The target is the RNA polymerase sigma factor SigM from Niallia circulans.

Target sequence, possibly one domain of the protein: MELDDAYRMYVNELYRYLYSLSKDHHTAEDLVQDAFYRAYKQLDTYDILEIKPWLFKVAYHAFIDYTRKRKRIVLKESFQEEINNSTPESKIVHKESFNQLLYYISQLSEKEANAIILCDFHQFPYKEAAAVLNLKENTVKSHVFRGRKKLNRMVQKAEENSMGKKGR

Starting nanobody (VHH), numbered sequentially along the chain: EVQLQASGGGLVQAGGSLRLSCAASRSLSSFFFMGWYRQAPGKQRELVASISRSGSTDYPDSVKGRFAISRDNAENTVYLQMNSLKPEDTAVYYCNTITFSARQFWGQGTQVTVSS

Predicted structure:
């Protein structure tokens, strides 16, 4: 599979993945381009057996590098207060059916959230998700199990507050 | 909305097997993940199996190696195969899902009783 074919096939899924991590449309778009730029540079160096897990691993590393750069910027100056999350693109994404689910996932630990996003949104087998996150497979399984349990409790609690617990 | 119909419970001797079924009123692809819970008398409801859309499964240590969750997308059905049953597995079993709209749905319970 050529990289151009992978771009057409996976660009939207990579965007959703990077948006779920960064919580910002412009950052997610920049990271998608950075991920494909990195993938393009690696094409002649590596034997790519499974293009999708490899692309997601490249995308994850692009995000990690982004967070390191942002952390240094925040420590150097107080830029964070001027970031606007109310762009027109942000409003469009808030209309999508799974924004509430992403909110609940954001309440999990970072490790649980990352594992859930890969395994349950992006349908990665545990072995492939482990490779993306640089974890042991059993560690990913543990994060997914705990994360699913916590999500069920959060959703159940929210529904009980809105529907059936009146007068108690 | 989503309707889940759980069935297949019953009385079985220790060491025996049962297969539970959970038929859904919608395509399983519309669910974020599905699971089976159980609740024994006087106990809290506990997750005993979960399955993702990709078919990745997970279990707590208490049932690992004995229980197997699976899905049949063509039949819109999730199964729980329970082997090497113990009296401690006696409980009401419920199937459950969370949708992409962050809504939770429960099947009705099915009783599993394991006699020694």
């Amino acid at each position: 599979m050529e990289l151009d074919d992978a771009y057409r096939m996976y660009v939207n899924e990579l965007y959703r993945y990077l948006y779920s991590l960064s919580k910002d449309h412009h950052t997610a778009e920049d990271l998608v381009q950075d991920a494909f730029y990195r993938a393009y540079k690696q094409l002649d160096t590596y034997d790519i057996l499974e293009i999708k897990p490899w692309l997601f691993k490249v995308a994850y590393h692009a995000f990690i590098d982004y967070t390191r750069k942002r952390k240094r910027i925040v420590l150097k100056e107080s830029f964070q207060e001027e970031i606007n999350n109310s762009t027109p693109e942000s409003k469009i994404v808030h209309k999508e059916s799974f924004n509430q689910l992403l909110y609940y996932i954001s309440q999990l630990s970072e490790k649980e959230a990352n594992a859930i996003i890969l395994c349950d949104f992006h349908q990665f087998p545990y072995k492939e998700a482990a490779a993306v996150l640089n974890l042991k497979e059993n560690t990913v399984k543990s994060h997914v199990f705990r994360g699913r349990k916590k999500l069920n409790r959060m959703v159940q609690k929210a529904e009980e507050n809105s529907m059936g617990k009146k007068g108690r | 909305e989503v309707q889940l119909q759980a069935s297949g419970g019953g009385l079985v001797q220790a060491g025996g097997s049962l297969r539970l079924s959970c038929a859904a009123s919608r395509s399983l692809s519309s669910f974020f993940f599905m699971g089976w819970y159980r609740q024994a008398p006087g106990k809290q409801r506990e997750l005993v199996a979960s399955i993702s859309r990709s078919g990745s499964t997970d279990y707590p240590d208490s049932v690992k190696g004995r229980f197997a969750i699976s899905r049949d997308n063509a039949e819109n059905t999730v199964y729980l195969q329970m082997n090497s049953l113990k009296p401690e597995d006696t409980a009401v079993y419920y199937c459950n899902t969370i949708t992409f709209s962050a809504r939770q749905f429960w099947g009705q319970g099915t009783q599993v009783t394991v006699s020694s």

All structures and outcomes described here are computational predictions about the binding interface, and none has been measured.

## Step 1: T57L

What happens when Thr57, in the binder's CDR2, becomes leucine? By the model, T57L makes the nanobody less likely to bind, so the starting design remains the current lead.

Thr57 hydrogen bonds to the target's Tyr126 through its backbone. Leucine has the same backbone atoms, yet the variant cannot be placed on the target with confidence. Threonine's preference for an extended backbone may help position the bond, though the contacts alone do not explain the result.

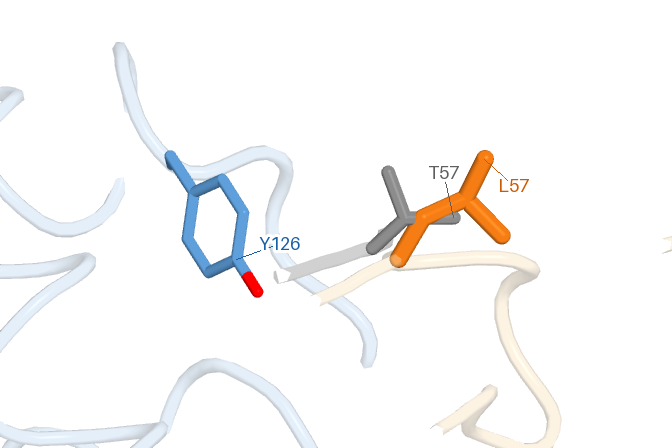
T57L beside the target's Tyr126, with the old side chain in gray, the new one in orange and target residues in blue. Here and below, any dashes link polar atoms that lie close in one sampled model; the discussion ignores those that don't recur across predictions.

## Step 2: Q104K

How does lysine do in place of Gln104 in the binder's CDR3? Q104K is far less likely to bind, according to the model, and is set aside.

Gln104 hydrogen bonds to both the side chain and backbone of the target's Asn152, rests against Val155 and Gln156, and uses its own backbone to bond to Glu159. An amide can both donate and accept hydrogen bonds, whereas lysine's charged tip only donates and is costly to bury. That mismatch is a plausible cause, but there is no reliable predicted complex to check it against.

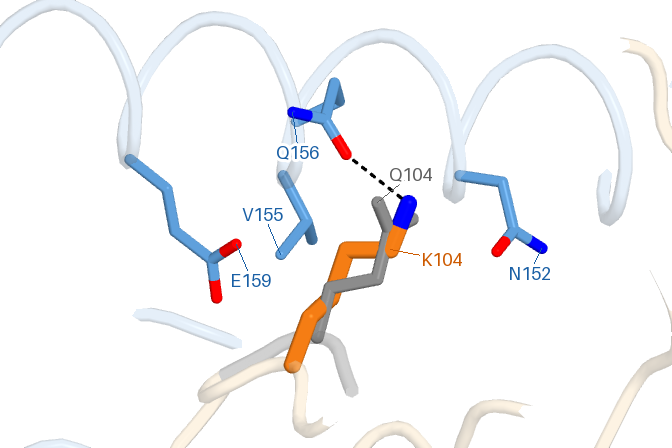
Q104K with the target's Asn152, Val155, Gln156 and Glu159.

## Step 3: S101T

Does adding a methyl group to the binder's Ser101, in CDR3, matter? The model finds S101T about as likely to bind as the current lead, which keeps its serine.

Both side chains only graze the target's Ser97, so the methyl probably has little to press against. Elsewhere, the binder's Asn96 gains a hydrogen bond to the target's Asn152, with no clear overall benefit.

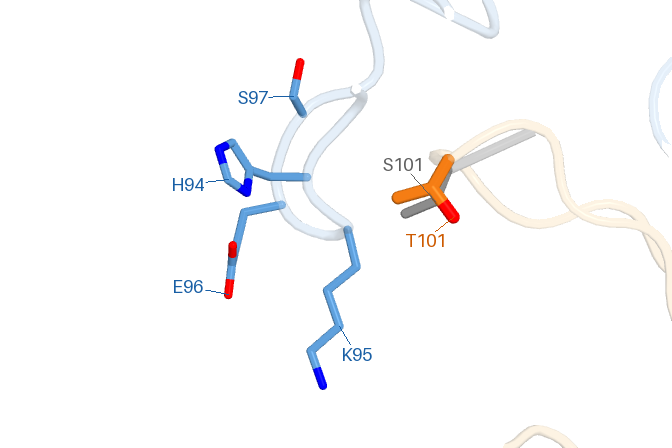
S101T near the target's His94, Lys95, Glu96 and Ser97.

## Step 4: F100I

What if the neighboring CDR3 residue, Phe100, becomes isoleucine? Binding is predicted to be less likely with F100I, and the edit is dropped.

The binder's Phe100 lies against the target's Phe121, one aromatic ring on another. Isoleucine is also hydrophobic, but it is shorter and branches close to the backbone. The variant's position on the target is uncertain, so a poorer fit against Phe121 is only an inference.

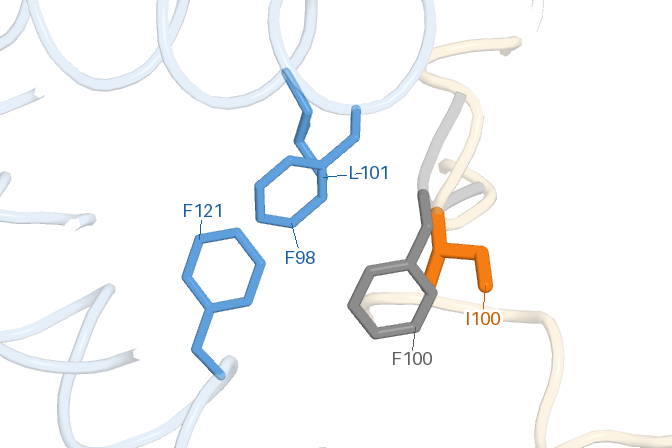
F100I with the target's Phe98, Leu101 and Phe121.

## Step 5: F100K

How does lysine fare at the same binder position? F100K leaves the design less likely to bind in the model, and Phe100 stays.

Lysine has the length to reach the target's Phe121, but it offers a flexible chain and a charge in place of a flat ring. These seem ill suited to a nonpolar patch, although again the model settles on no dependable arrangement.

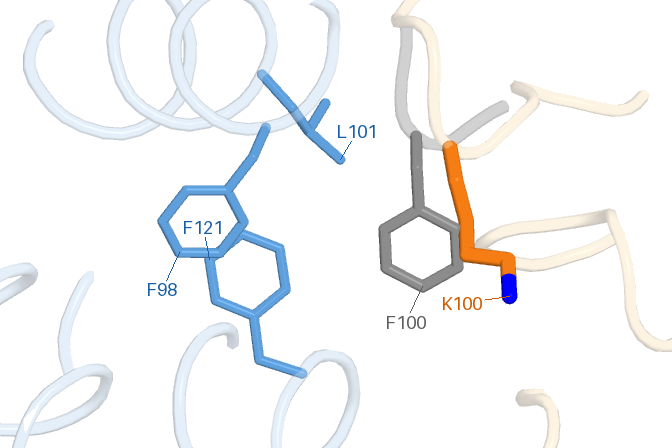
F100K with the target's Phe98, Leu101 and Phe121.

## Step 6: F33L

What does swapping Phe33 for leucine do in the binder's CDR1? F33L leaves the predicted likelihood of binding essentially unchanged, and it is not carried forward.

Phe33 sits against the target's Arg148 and Asn152. Leucine keeps only the contact with Arg148, while the binder's Phe32 picks up one with the target's Leu151. The loss and gain may offset each other, and a ring appears to be optional here.

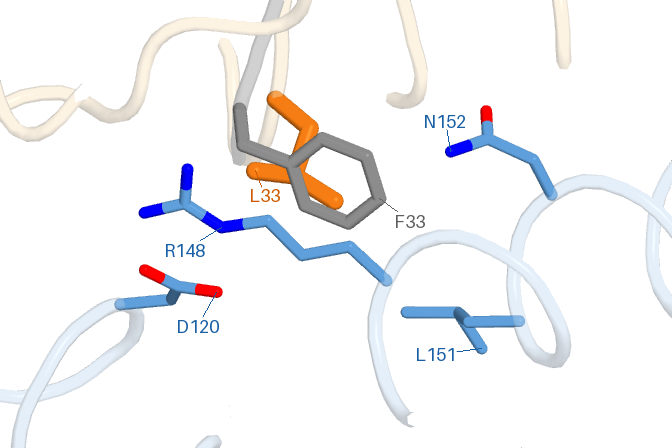
F33L among the target's Asp120, Arg148, Leu151 and Asn152.

## Step 7: D58N

What follows when the binder's Asp58, in CDR2, becomes asparagine? The model rates D58N more likely to bind, and this variant becomes the current lead.

Asp58 leans on the target's Phe145. Asn58 keeps that contact and adds hydrogen bonds to the target's Tyr126 and the backbone of Lys141, while the binder's Asn96 gains one to the target's Asn152. The edit also removes a negative charge from beside an aromatic ring, where shedding water may be costly. This step alone cannot separate the new bonds from the lost charge.

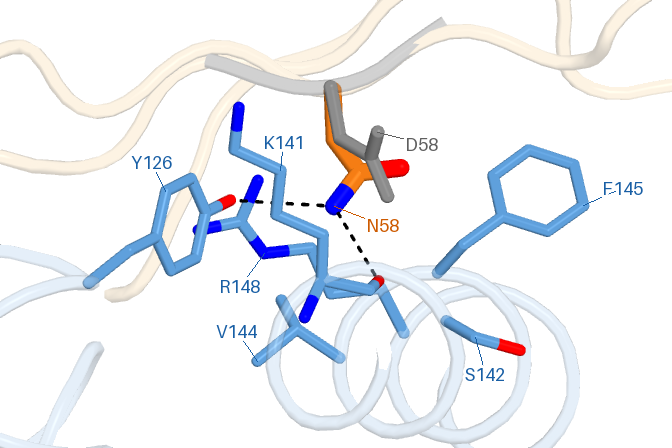
D58N with the target's Tyr126, Lys141, Ser142, Val144, Phe145 and Arg148.

## Step 8: F100L

Back in CDR3, what does leucine do in place of the binder's Phe100? F100L is less likely to bind than the current lead, by the model, so it is discarded.

Leu100 loses the packing against the target's Phe121 and merely brushes Ser97, Phe98 and Leu101. Farther away, the binder's framework residue Leu47 loses contact with the target's Lys149. With isoleucine, lysine and leucine all falling short, the likely lesson is that this spot needs the ring's size and shape, beyond simple hydrophobicity.

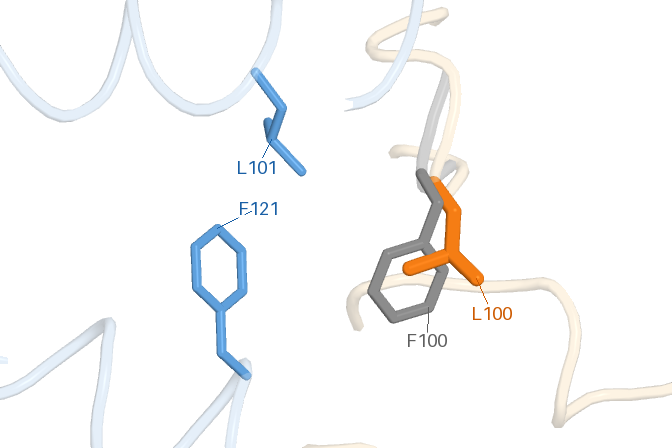
F100L beside the target's Leu101 and Phe121.

## Step 9: R53K

What happens if the binder's Arg53, in CDR2, is exchanged for lysine? The predicted chance of binding falls with R53K, and the current lead stands.

Arg53 packs against the target's Gln123, which Lys53 hardly reaches. Both carry a positive charge, so charge alone is evidently not enough. Arginine's greater length and broad, flat tip probably supply the useful surface.

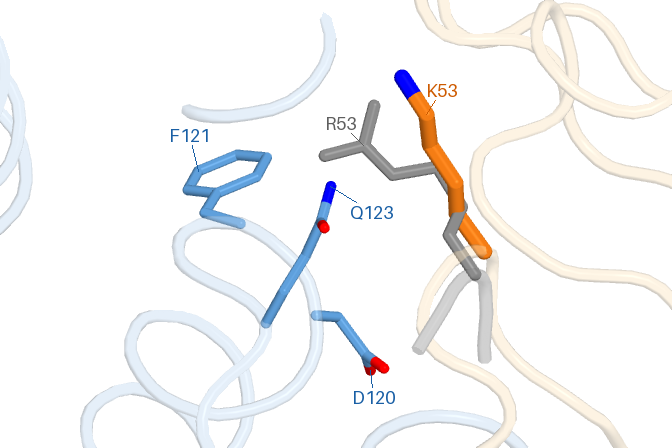
R53K with the target's Asp120, Phe121 and Gln123.

## Step 10: R53G

And if the binder's residue 53 becomes glycine? By the model, R53G is far less likely to bind, and arginine is retained.

Glycine has no side chain to lay against the target's Gln123, and it may also loosen CDR2. No trustworthy placement emerges for the variant, so these explanations are tentative. Still, the order of arginine, lysine and glycine fits a position that rewards reach and surface.

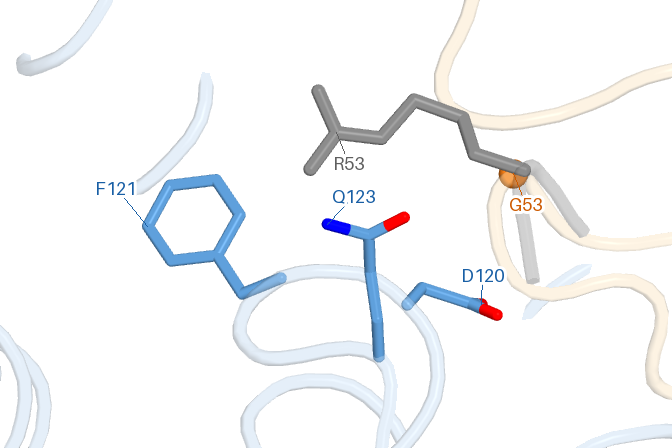
R53G, laid onto the earlier design's pose, with the target's Asp120, Phe121 and Gln123.

## Step 11: Q104N

What comes of shortening the binder's Gln104, in CDR3, to asparagine? Q104N makes binding more likely in the model's view, and it joins D58N in the current lead.

Asn104 keeps the hydrogen bonds to Glu159 and to the backbone of Asn152 on the target, as well as the packing on Val155. It gives up the bond to the side chain of Asn152 but forms one with Gln156. Nearby, the binder's Trp106 also bonds to Gln156, Phe33 reaches the target's Leu151, and the backbone of Ser56 bonds to the target's Arg148. The shorter amide may let the whole nanobody sit more snugly.

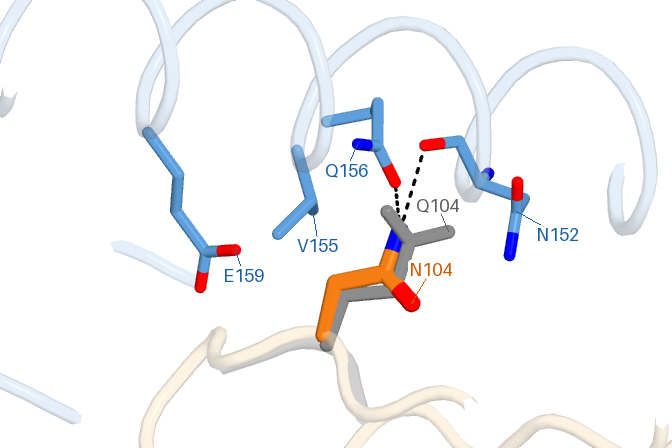
Q104N with the target's Asn152, Val155, Gln156 and Glu159.

## Step 12: N104Y

How does tyrosine compare with the binder's new Asn104? The model judges N104Y much less likely to bind, so asparagine stays.

Tyr104 touches the target's Val155, Gln156 and Glu159, but all of Asn104's hydrogen bonds are gone, along with the one from the binder's Trp106 to Gln156. Packing apparently cannot replace this polar network. Together with the lysine result, this suggests that the site prefers a compact, neutral amide.

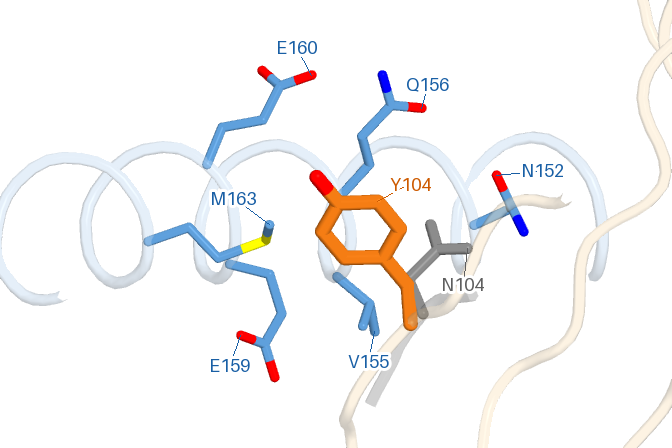
N104Y with the target's Asn152, Val155, Gln156, Glu159, Glu160 and Met163.

## Step 13: N58A

What if the binder's Asn58, in CDR2, is trimmed to alanine? With N58A the design is more likely to bind, by the model, and it becomes the current lead, still carrying Q104N.

Ala58 gives up the hydrogen bonds to the target's Tyr126 and Lys141 and keeps only the contact with Phe145. Those bonds were therefore dispensable, and the contacts alone do not explain the gain. One reading fits aspartate, asparagine and alanine together: the less polar the side chain, the less it costs to strip away its water beside Phe145.

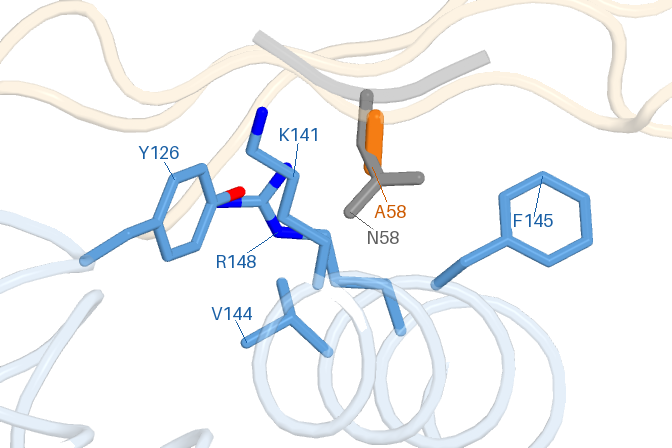
N58A with the target's Tyr126, Lys141, Val144, Phe145 and Arg148.

## Step 14: F32S

What is the effect of serine in place of the binder's Phe32, in CDR1? F32S lowers the modelled likelihood of binding and is not kept.

Phe32 nestles among the target's Leu101, Ile105, Ile116, Asp120 and Phe121, a mostly hydrophobic pocket. Ser32 only skims Leu101 and Asp120. The binder's Ile98 gains contacts with the target's Leu101 and Leu151 while losing Val155, which apparently does not make up for the vacated pocket.

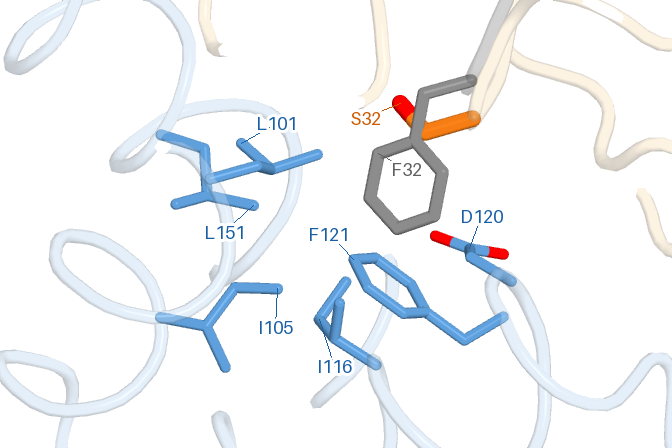
F32S among the target's Leu101, Ile105, Ile116, Asp120, Phe121 and Leu151.

## Step 15: S56M

What changes when the binder's Ser56, in CDR2, becomes methionine? S56M is predicted to be roughly as likely to bind as the current lead, which is left as it is.

Both residues touch the target's Tyr126 and bond to Arg148 through their backbones. Met56 also reaches the target's Cys119, Phe124 and Pro125. The extra contacts bring no clear gain, perhaps because holding a flexible side chain still costs about what they return.

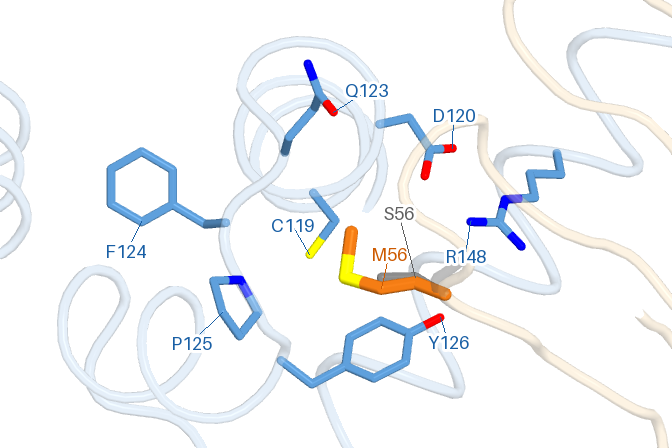
S56M with the target's Cys119, Asp120, Gln123, Phe124, Pro125, Tyr126 and Arg148.

## What the target asks of a binder

The best design carries D58A and Q104N. By the model it is far more likely to bind than the starting nanobody, with moderate confidence in the predicted interface.

Its sequence: EVQLQASGGGLVQAGGSLRLSCAASRSLSSFFFMGWYRQAPGKQRELVASISRSGSTAYPDSVKGRFAISRDNAENTVYLQMNSLKPEDTAVYYCNTITFSARNFWGQGTQVTVSS

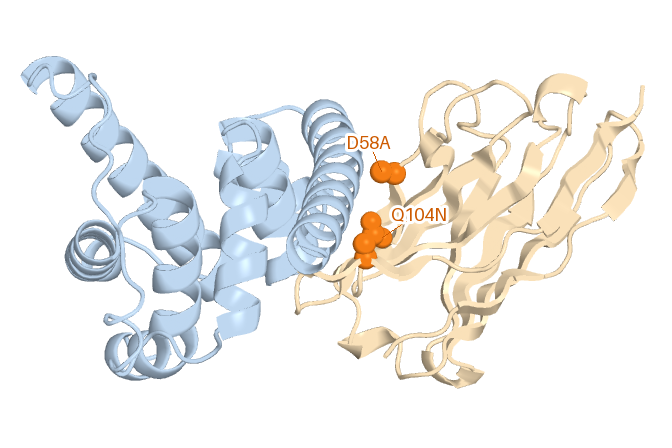
The whole final complex, with the target in pale blue, the binder in pale orange and the side chains that differ from the start as orange spheres.

On this largely helical face of SigM, the predictions favor two aromatic anchors: the binder's Phe32 in the pocket lined by the target's Leu101, Ile105 and Ile116, and the binder's Phe100 against the target's Phe121. They favor a short, neutral amide at binder position 104, bonding along the helix that bears the target's Asn152 and Glu159, next to the salt bridge from the binder's Arg103 to Glu159.

In CDR2, they favor arginine at 53 against the target's Gln123, threonine over leucine at 57 beside Tyr126, and a small nonpolar residue at 58 against Phe145. Binder positions 33, 56 and 101 each tolerate the one substitution tried.

The predictions argue against giving up the rings at binder positions 32 and 100, shortening Arg53, or placing a charge at 58 or a charged or bulky side chain at 104. They also caution against adding contacts for their own sake, since extra packing at 56 changes little and position 58 does best without its side-chain hydrogen bonds.